Q: How does a binder grip a helical surface where greasy aromatic rings sit beside charged side chains? The target is a PAS domain S-box-containing protein, and the design is a 64-residue minibinder.

Target: MSEMKLYDKAAERFYRSKPLNCFPLLSHDFTCNYFDAFCEHFSDSSDLWQLSQVNNWDGFTERDKNSIKENLVVIVTDMNLKIVFASSNISDLTGYKKNEVIGRKPSMFQGSETSESVKNRIRTAVGQGRSFEETLINYKKNGSPYTCSIKGKPLFDKKGELVNFIAYERAVA

Starting binder: MSLLEKYRRLLAATKSKLDQLDRFLATNDLSASDREFFEEMHREFARFVEAYERFVREAERRAQ

A model of the two together, with the target as the first chain:
């Protein structure tokens, strides 16, 4: 379940039984956070749509568009594995702001405890233009380790050329 | 900042986002699927506008 869904569910559960005329139903902190998150969702979705048009993506599906709504972290790279897009919630996952990761490679998140065999499997799948799903230890900007679930897939243009890779990431226990 | 002032700022911000989304929908050649995706977001922002308008009216009433 995405971080956004968990947050929305918690807020909904707490206020479901409150009287409508009670201003805590309007919980100003939850309302502000929910609105801010939705604004980020619009900004990220429109930027990602624009990227899809510029690169003429084929097979970019409704599920892919809904991943941002479900609060997954979305990263898109070029063919040199340089990040060209990151969703705004990357800062919650990694501690890096999106402008700190653009132009960098996803290996920036790896560190001493990141499994070499997992890295090798990802490298092989990327080199073959194939989808992959892995769990690996990554590191936040402050050096703290976290377990990251990554689903990655190639993005082809309408001419059949491999033009980008997209990854959907979240922290797991 | 007062609760009334906070809700007035949220309402203005929401209307600004709704205007941005209206412009996005009007200026881009969206597929039917993409148009529906962003129109659902538009409906969500409209719901925020309705909620914040109600919050502002209630806060104004209580300030009297």
């Amino acid at each position: 379940m995405s971080e956004m869904k968990l947050y929305d569910k918690a807020a909904e559960r707490f206020y479901r039984s409150k009287p409508l005329n009670c201003f805590p139903l309007l919980s100003h902190d939850f309302t502000c956070n929910y609105f801010d998150a939705f604004c980020e969702h619009f900004s990220d979705s429109s930027d990602l749509w624009q990227l899809s048009q510029v690169n003429n993506w084929d097979g970019f599906t409704e599920r892919d568009k809904n991943s941002i709504k479900e609060n997954l972290v979305v990263i898109v790279t070029d063919m040199n594995l340089k990040i060209v897009f990151a969703s705004s919630n990357i800062s919650d996952l990694t501690g890096y702001k999106k402008n700190e990761v653009i132009g960098r490679k996803p290996s920036m998140f790896q560190g001493s405890e990141t499994s070499e065999s997992v890295k090798n499997r990802i490298r092989t799948a990327v080199g073959q233009g194939r989808s992959f799903e892995e769990t690996l230890i990554n590191y936040k900007k402050n050096g703290s380790p976290y377990t990251c679930s990554i689903k990655g897939k190639p993005l082809f243009d309408k001419k059949g050329e491999l033009v980008n890779f997209i990854a959907y990431e979240r922290a797991v226990a | 900042m007062s609760l009334l002032e906070k809700y007035r700022r949220l309402l203005a911000a929401t209307k600004s986002k709704l205007d941005q989304l209206d412009r996005f929908l009007a200026t881009n050649d969206l597929s039917a699927s993409d148009r529906e995706f962003f129109e659902e977001m538009h409906r969500e922002f409209a719901r925020f506008v309705e909620a914040y308008e109600r919050f502002v009216r209630e806060a104004e009433r209580r300030a009297q």

A: It must bury the rings without stranding polar groups. All structures and outcomes here are computed predictions, untested by experiment.

Q: Call the best design so far the baseline. Suppose the binder takes F24Y/F37Y. Is that an upgrade?

A: No, a large predicted downgrade. Originally, binder F24 rests on target S46 and W49, and binder F37 on target S45 and K65. The added hydroxyls may be costly to bury, but the variant cannot be placed reliably enough to tell.

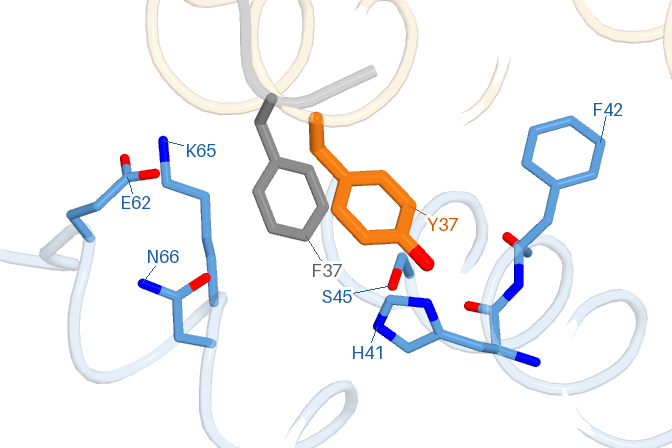
F37Y overlaid on the earlier pose near target S45 and K65, with the old side chain gray, the new orange and target residues blue. Only one of the repeated predictions is pictured each time, with dashes for its possible hydrogen bonds; the text follows the consensus of the predictions, so the two can differ.

Q: Does S33A improve on the baseline?

A: No, predicted binding is on a par. The serine's hydrogen bonds to target E62 and K65 vanish and the binder shifts, so those bonds seem dispensable.

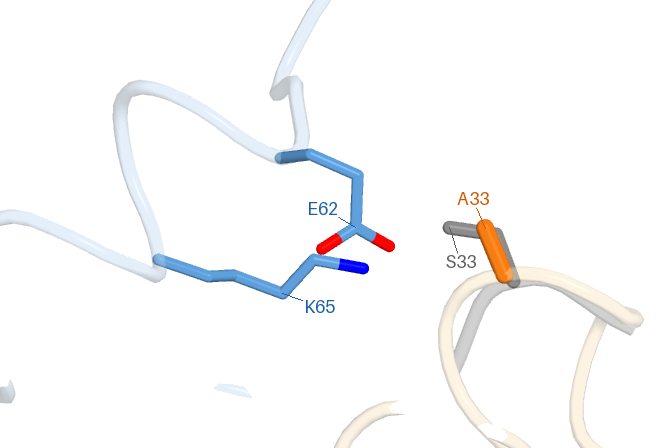
S33A beside target E62 and K65.

Q: What is the expected outcome of K6Y?

A: Likely comparable to the baseline. This first-helix position keeps target H28 and trades a salt bridge with target D29 for packing against C32, apparently an even exchange.

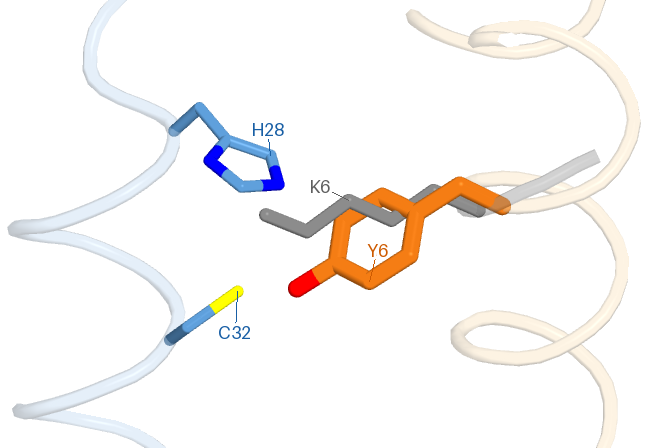
K6Y near target H28 and C32, with the old binder overlaid on the new pose.

Q: Would F38Y/E44D be an upgrade?

A: No, a large modelled downgrade. Binder Y38 hydrogen-bonds to the backbone of target S45 and S46, but both it and binder D34 stop packing against target W49. Binder position 44 still meets target F38. Uncovering the tryptophan may be the cost, though neither edit is isolated.

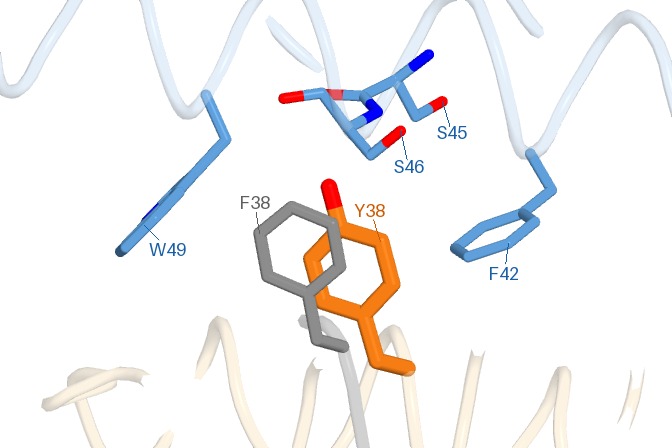
F38Y among target F42, S45, S46 and W49.

Q: Does binding improve with L21Y/D34T?

A: No, it is predicted to stay level. Either residue at binder position 21 covers target F42. Threonine gives up the aspartate's contacts with target W49 and replaces its salt bridge to K65 with a hydrogen bond. In the shifted pose, binder F24 reaches target F42, perhaps compensating.

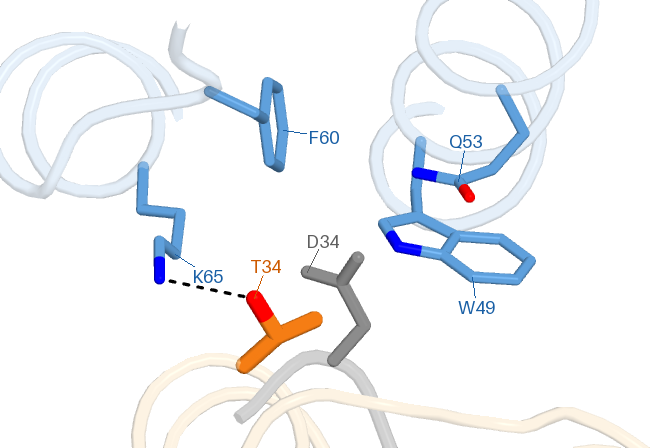
D34T near target W49 and K65.

Q: What is the forecast for L3M/D34N?

A: Binding is likely impaired. Methionine keeps leucine's contact with target H28. Asparagine still lies against target W49 but loses the hydrogen bond to it, and holds K65 without a charge as the pose moves. Since the threonine variant tolerates similar losses, these contacts leave the decline unexplained.

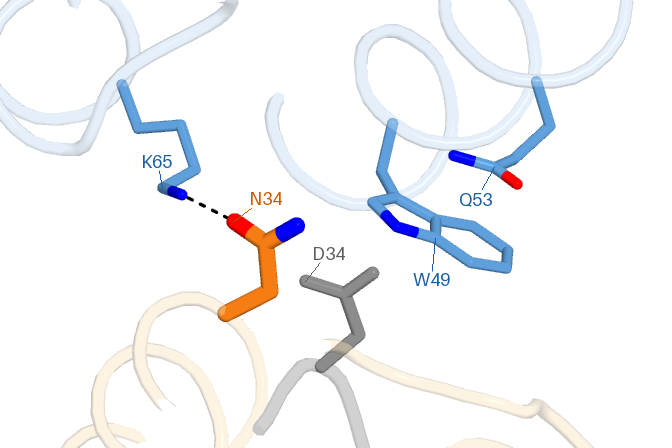
D34N near target W49, Q53 and K65.

Q: Suppose F38I goes in. An upgrade?

A: No, a steep predicted downgrade. The original ring nestles among target F42, S45, S46 and W49. Shorter, branched isoleucine probably cannot fill that space, although the variant has no dependable pose to inspect.

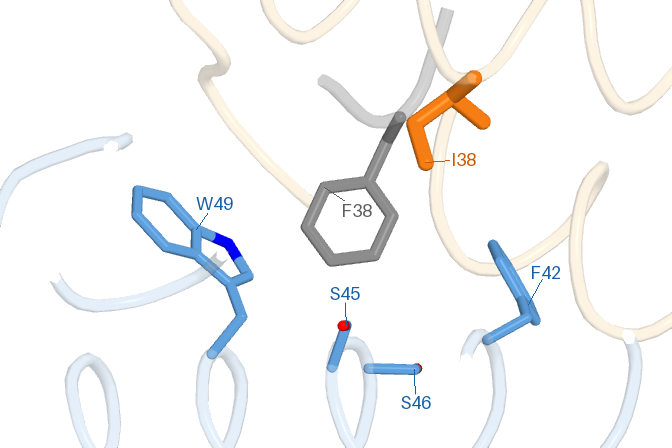
F38I with target F42, S45, S46 and W49.

Q: Does T14A bind better than the baseline?

A: Yes, predicted binding improves greatly, and this becomes the baseline. Both residues touch target F35, so the contacts alone don't explain it. Alanine favors helices more than threonine does, and may seat the first helix against the ring without burying a hydroxyl.

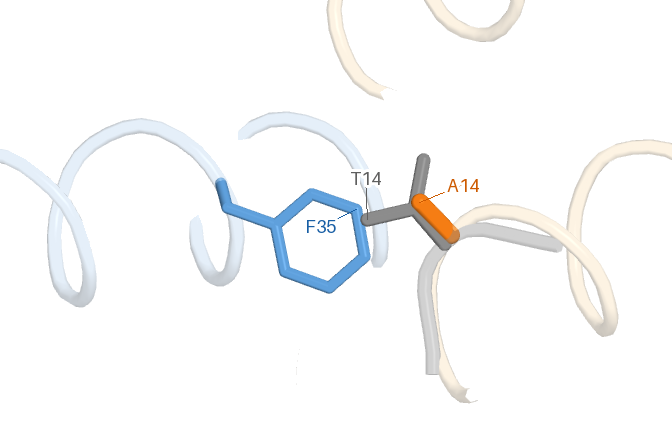
T14A beside target F35.

Q: What should I expect from F37E/R54F?

A: Likely comparable binding. Glutamate gives up the ring's packing on target S45 and K65, while binder position 54 goes from grazing target L20 to resting on F14. The pose changes, bringing binder L3 against target E3 and Y7. Gains there may offset the lost ring.

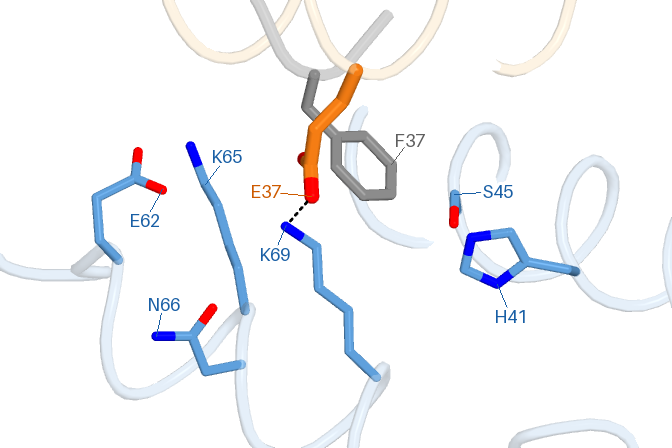
F37E near target S45, K65 and K69.

Q: Is F45L an upgrade?

A: No, more of a wash in the predictions. Phenylalanine spans target F35, F38, C39 and F42, whereas leucine keeps only F38. New contacts from binder Y7, K17 and Y52 may make up the difference.

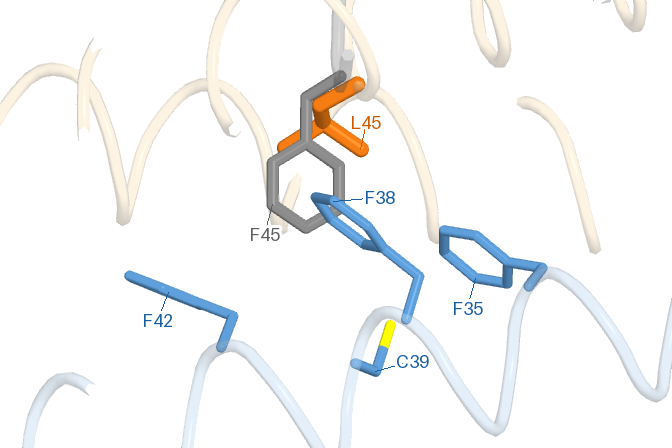
F45L among target F35, F38, C39 and F42.

Q: Does M41F/R47E improve binding?

A: Yes, modelled binding improves, and both edits join the baseline. Binder F41 keeps methionine's contacts with target F38, H41 and F42 and adds S45 and K69. As the pose adjusts, the first helix gains packing while binder E44 and F45 lose some. Position 47 has no stable partner either way. A ring plausibly suits this aromatic patch, but the charge reversal could also contribute.

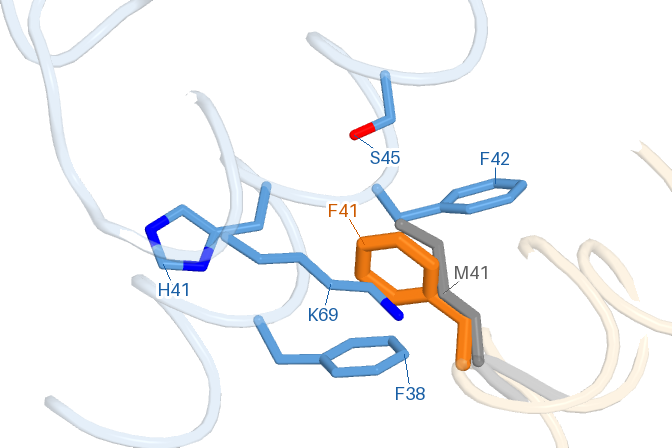
M41F among target F38, H41, F42, S45 and K69.

Q: What is expected of Y52F/F55W?

A: Likely weaker binding than the baseline. Binder position 52 keeps target T31 and adds L25, while tryptophan spreads from target F23 onto neighbors including L20 and P24. The broader contact doesn't account for the decline.

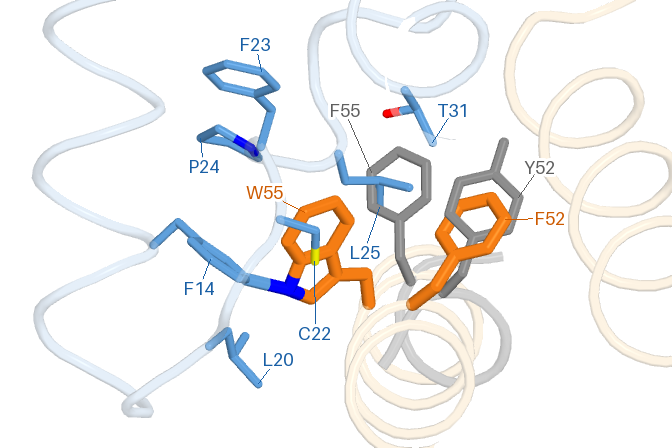
Y52F/F55W near target L20, F23, L25 and T31.

Q: Would F55W alone be an upgrade?

A: No, a predicted downgrade. Here tryptophan meets just target F23, as phenylalanine does. Both variants carrying it fare worse, suggesting that the larger ring fits less comfortably.

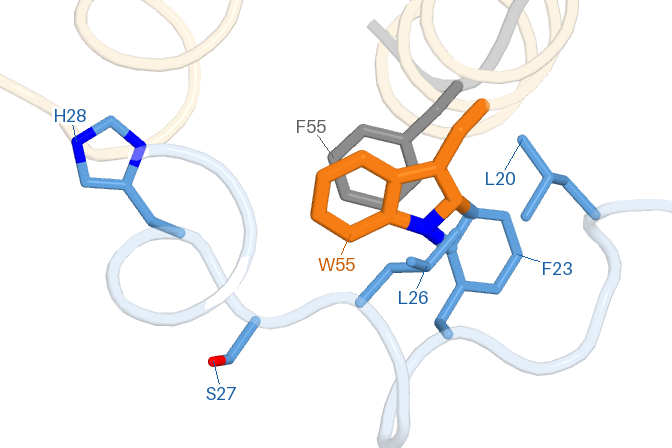
F55W near target L20, F23 and L26.

Q: Is binding better with E40W/F45W?

A: No, computed binding declines. Binder W40 leans on target K69, which glutamate only brushes, and binder W45 adds target Y34 to F35 and F38. However, binder L10, F37 and F41 lose target C32, N66 and K69 respectively, so the bulk may displace useful neighbors.

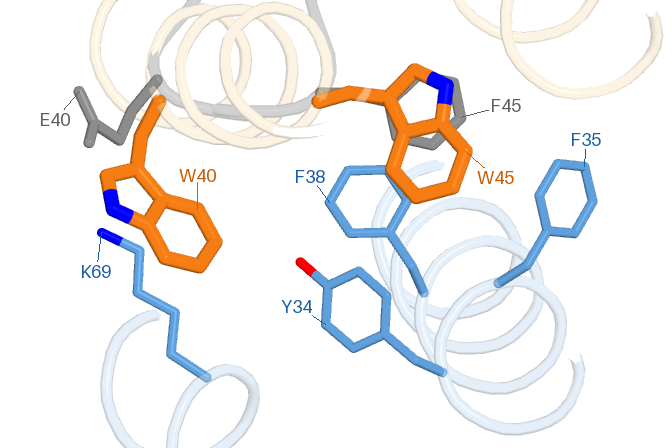
E40W/F45W with target Y34, F35, F38 and K69.

Q: What is the outlook for F37E/F48Y?

A: Likely much impaired. Binder Y48 keeps target T31 and Y34, adding F35 and a hydrogen bond to the T31 backbone. Glutamate surrenders packing on target S45, K65, N66 and K69, and binder F41 also loses K69. The earlier F37E variant is neutral, so either the accompanying edit or the changed baseline presumably matters.

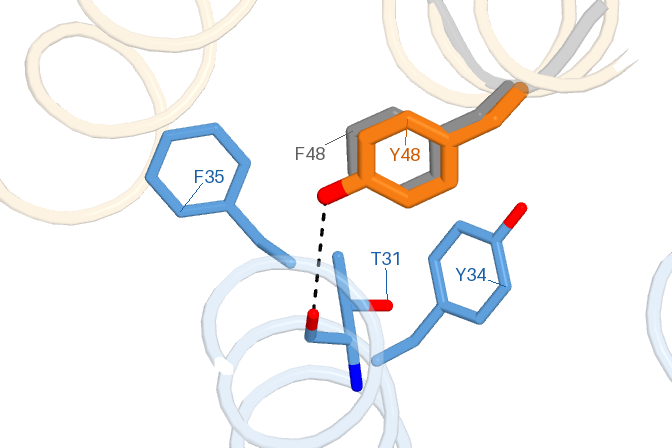
F48Y near target T31, Y34 and F35, with the old binder overlaid on the new pose.

Q: Suppose Q20E is swapped in. An upgrade?

A: No, a predicted wash. Both side chains merely skim target F42, so the new charge probably stays in water.

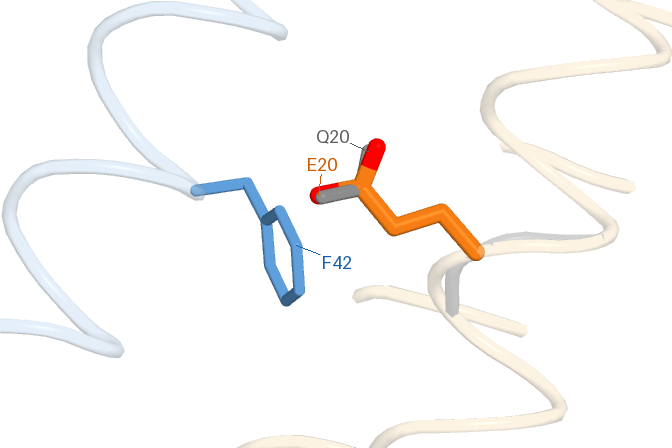
Q20E near target F42, with the old binder overlaid on the new pose.

Q: Does L10Y/F37Q improve on the baseline?

A: No, predicted binding falls sharply. Tyrosine gains a hydrogen bond to target D36 but loses leucine's contact with T31. Glutamine hardly reaches target S45 and K65, which the ring covers. The binder moves, and its L21, F41 and F55 lose packing. Either edit could be responsible.

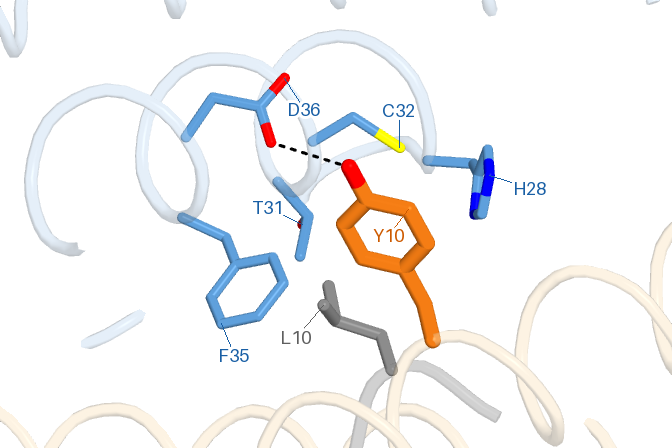
L10Y among target H28, T31, C32, F35 and D36.

Q: How is A13P expected to fare?

A: Likely far worse than the baseline. Proline touches target F35 as alanine does, but the pose changes and binder F55 leaves target F23. Lacking a backbone amide hydrogen, proline probably distorts the first helix.

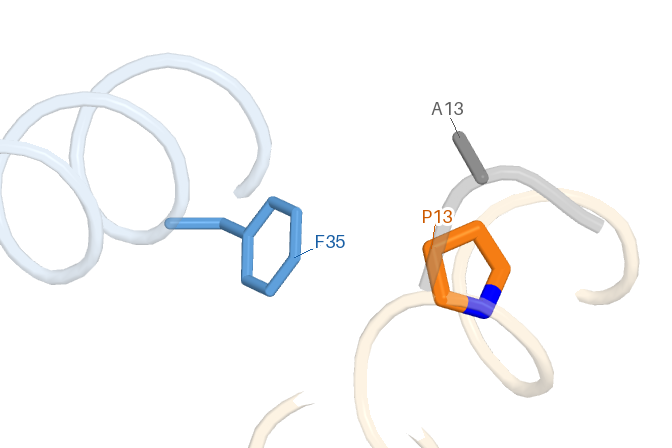
A13P beside target F35.

Q: Would F38H/F48H be an upgrade?

A: No, a large predicted downgrade. Binder H38 keeps target W49 but loses F42, S45 and S46. Binder H48 keeps target Y34 and trades T31 for L20, F35 and F38, while the first helix loses some packing. Smaller, more polar rings seem ill suited to this greasy surface, though their effects can't be separated.

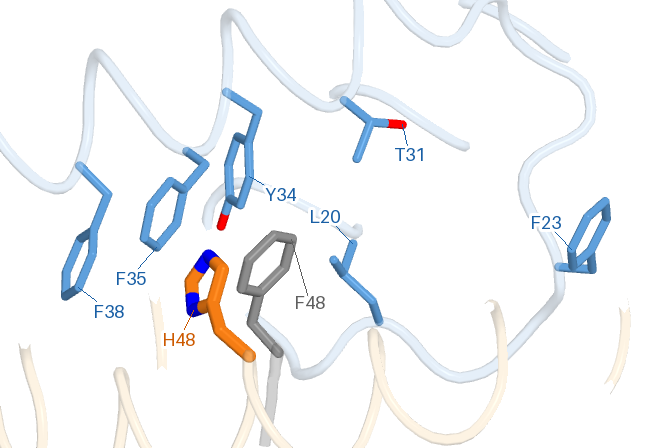
F48H near target L20, T31, Y34, F35 and F38.

Q: Which design comes out best overall?

A: The one carrying T14A/M41F/R47E, predicted to bind far better than the start, with a confidently modelled interface.

Final binder: MSLLEKYRRLLAAAKSKLDQLDRFLATNDLSASDREFFEEFHREFAEFVEAYERFVREAERRAQ

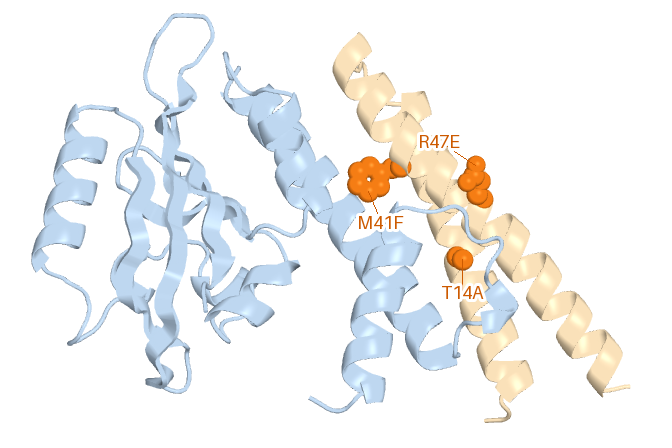
The final complex, with the target pale blue, the binder pale orange and the T14A/M41F/R47E side chains as orange spheres.

Q: What does this target want from a binder?

A: The predictions favor a closely fitted nonpolar face. On the binder's first helix, L10, A13 and A14 surround target F35, with alanine at 14 the clearest gain, while L21 and F24 cover target F42. On the second, they favor phenylalanine at 38 against target F42 and W49, at 55 against target F23, and probably at 41. Phenylalanines at binder 24, 37 and 48 look worth keeping, though that evidence comes from paired edits.

Binder positions 6, 20 and 33 appear more forgiving, and 45 accepts leucine. The predictions disfavor proline within the first helix, tryptophan at 55, and most variants that put polar groups into the nonpolar face, even when those groups find a hydrogen bond.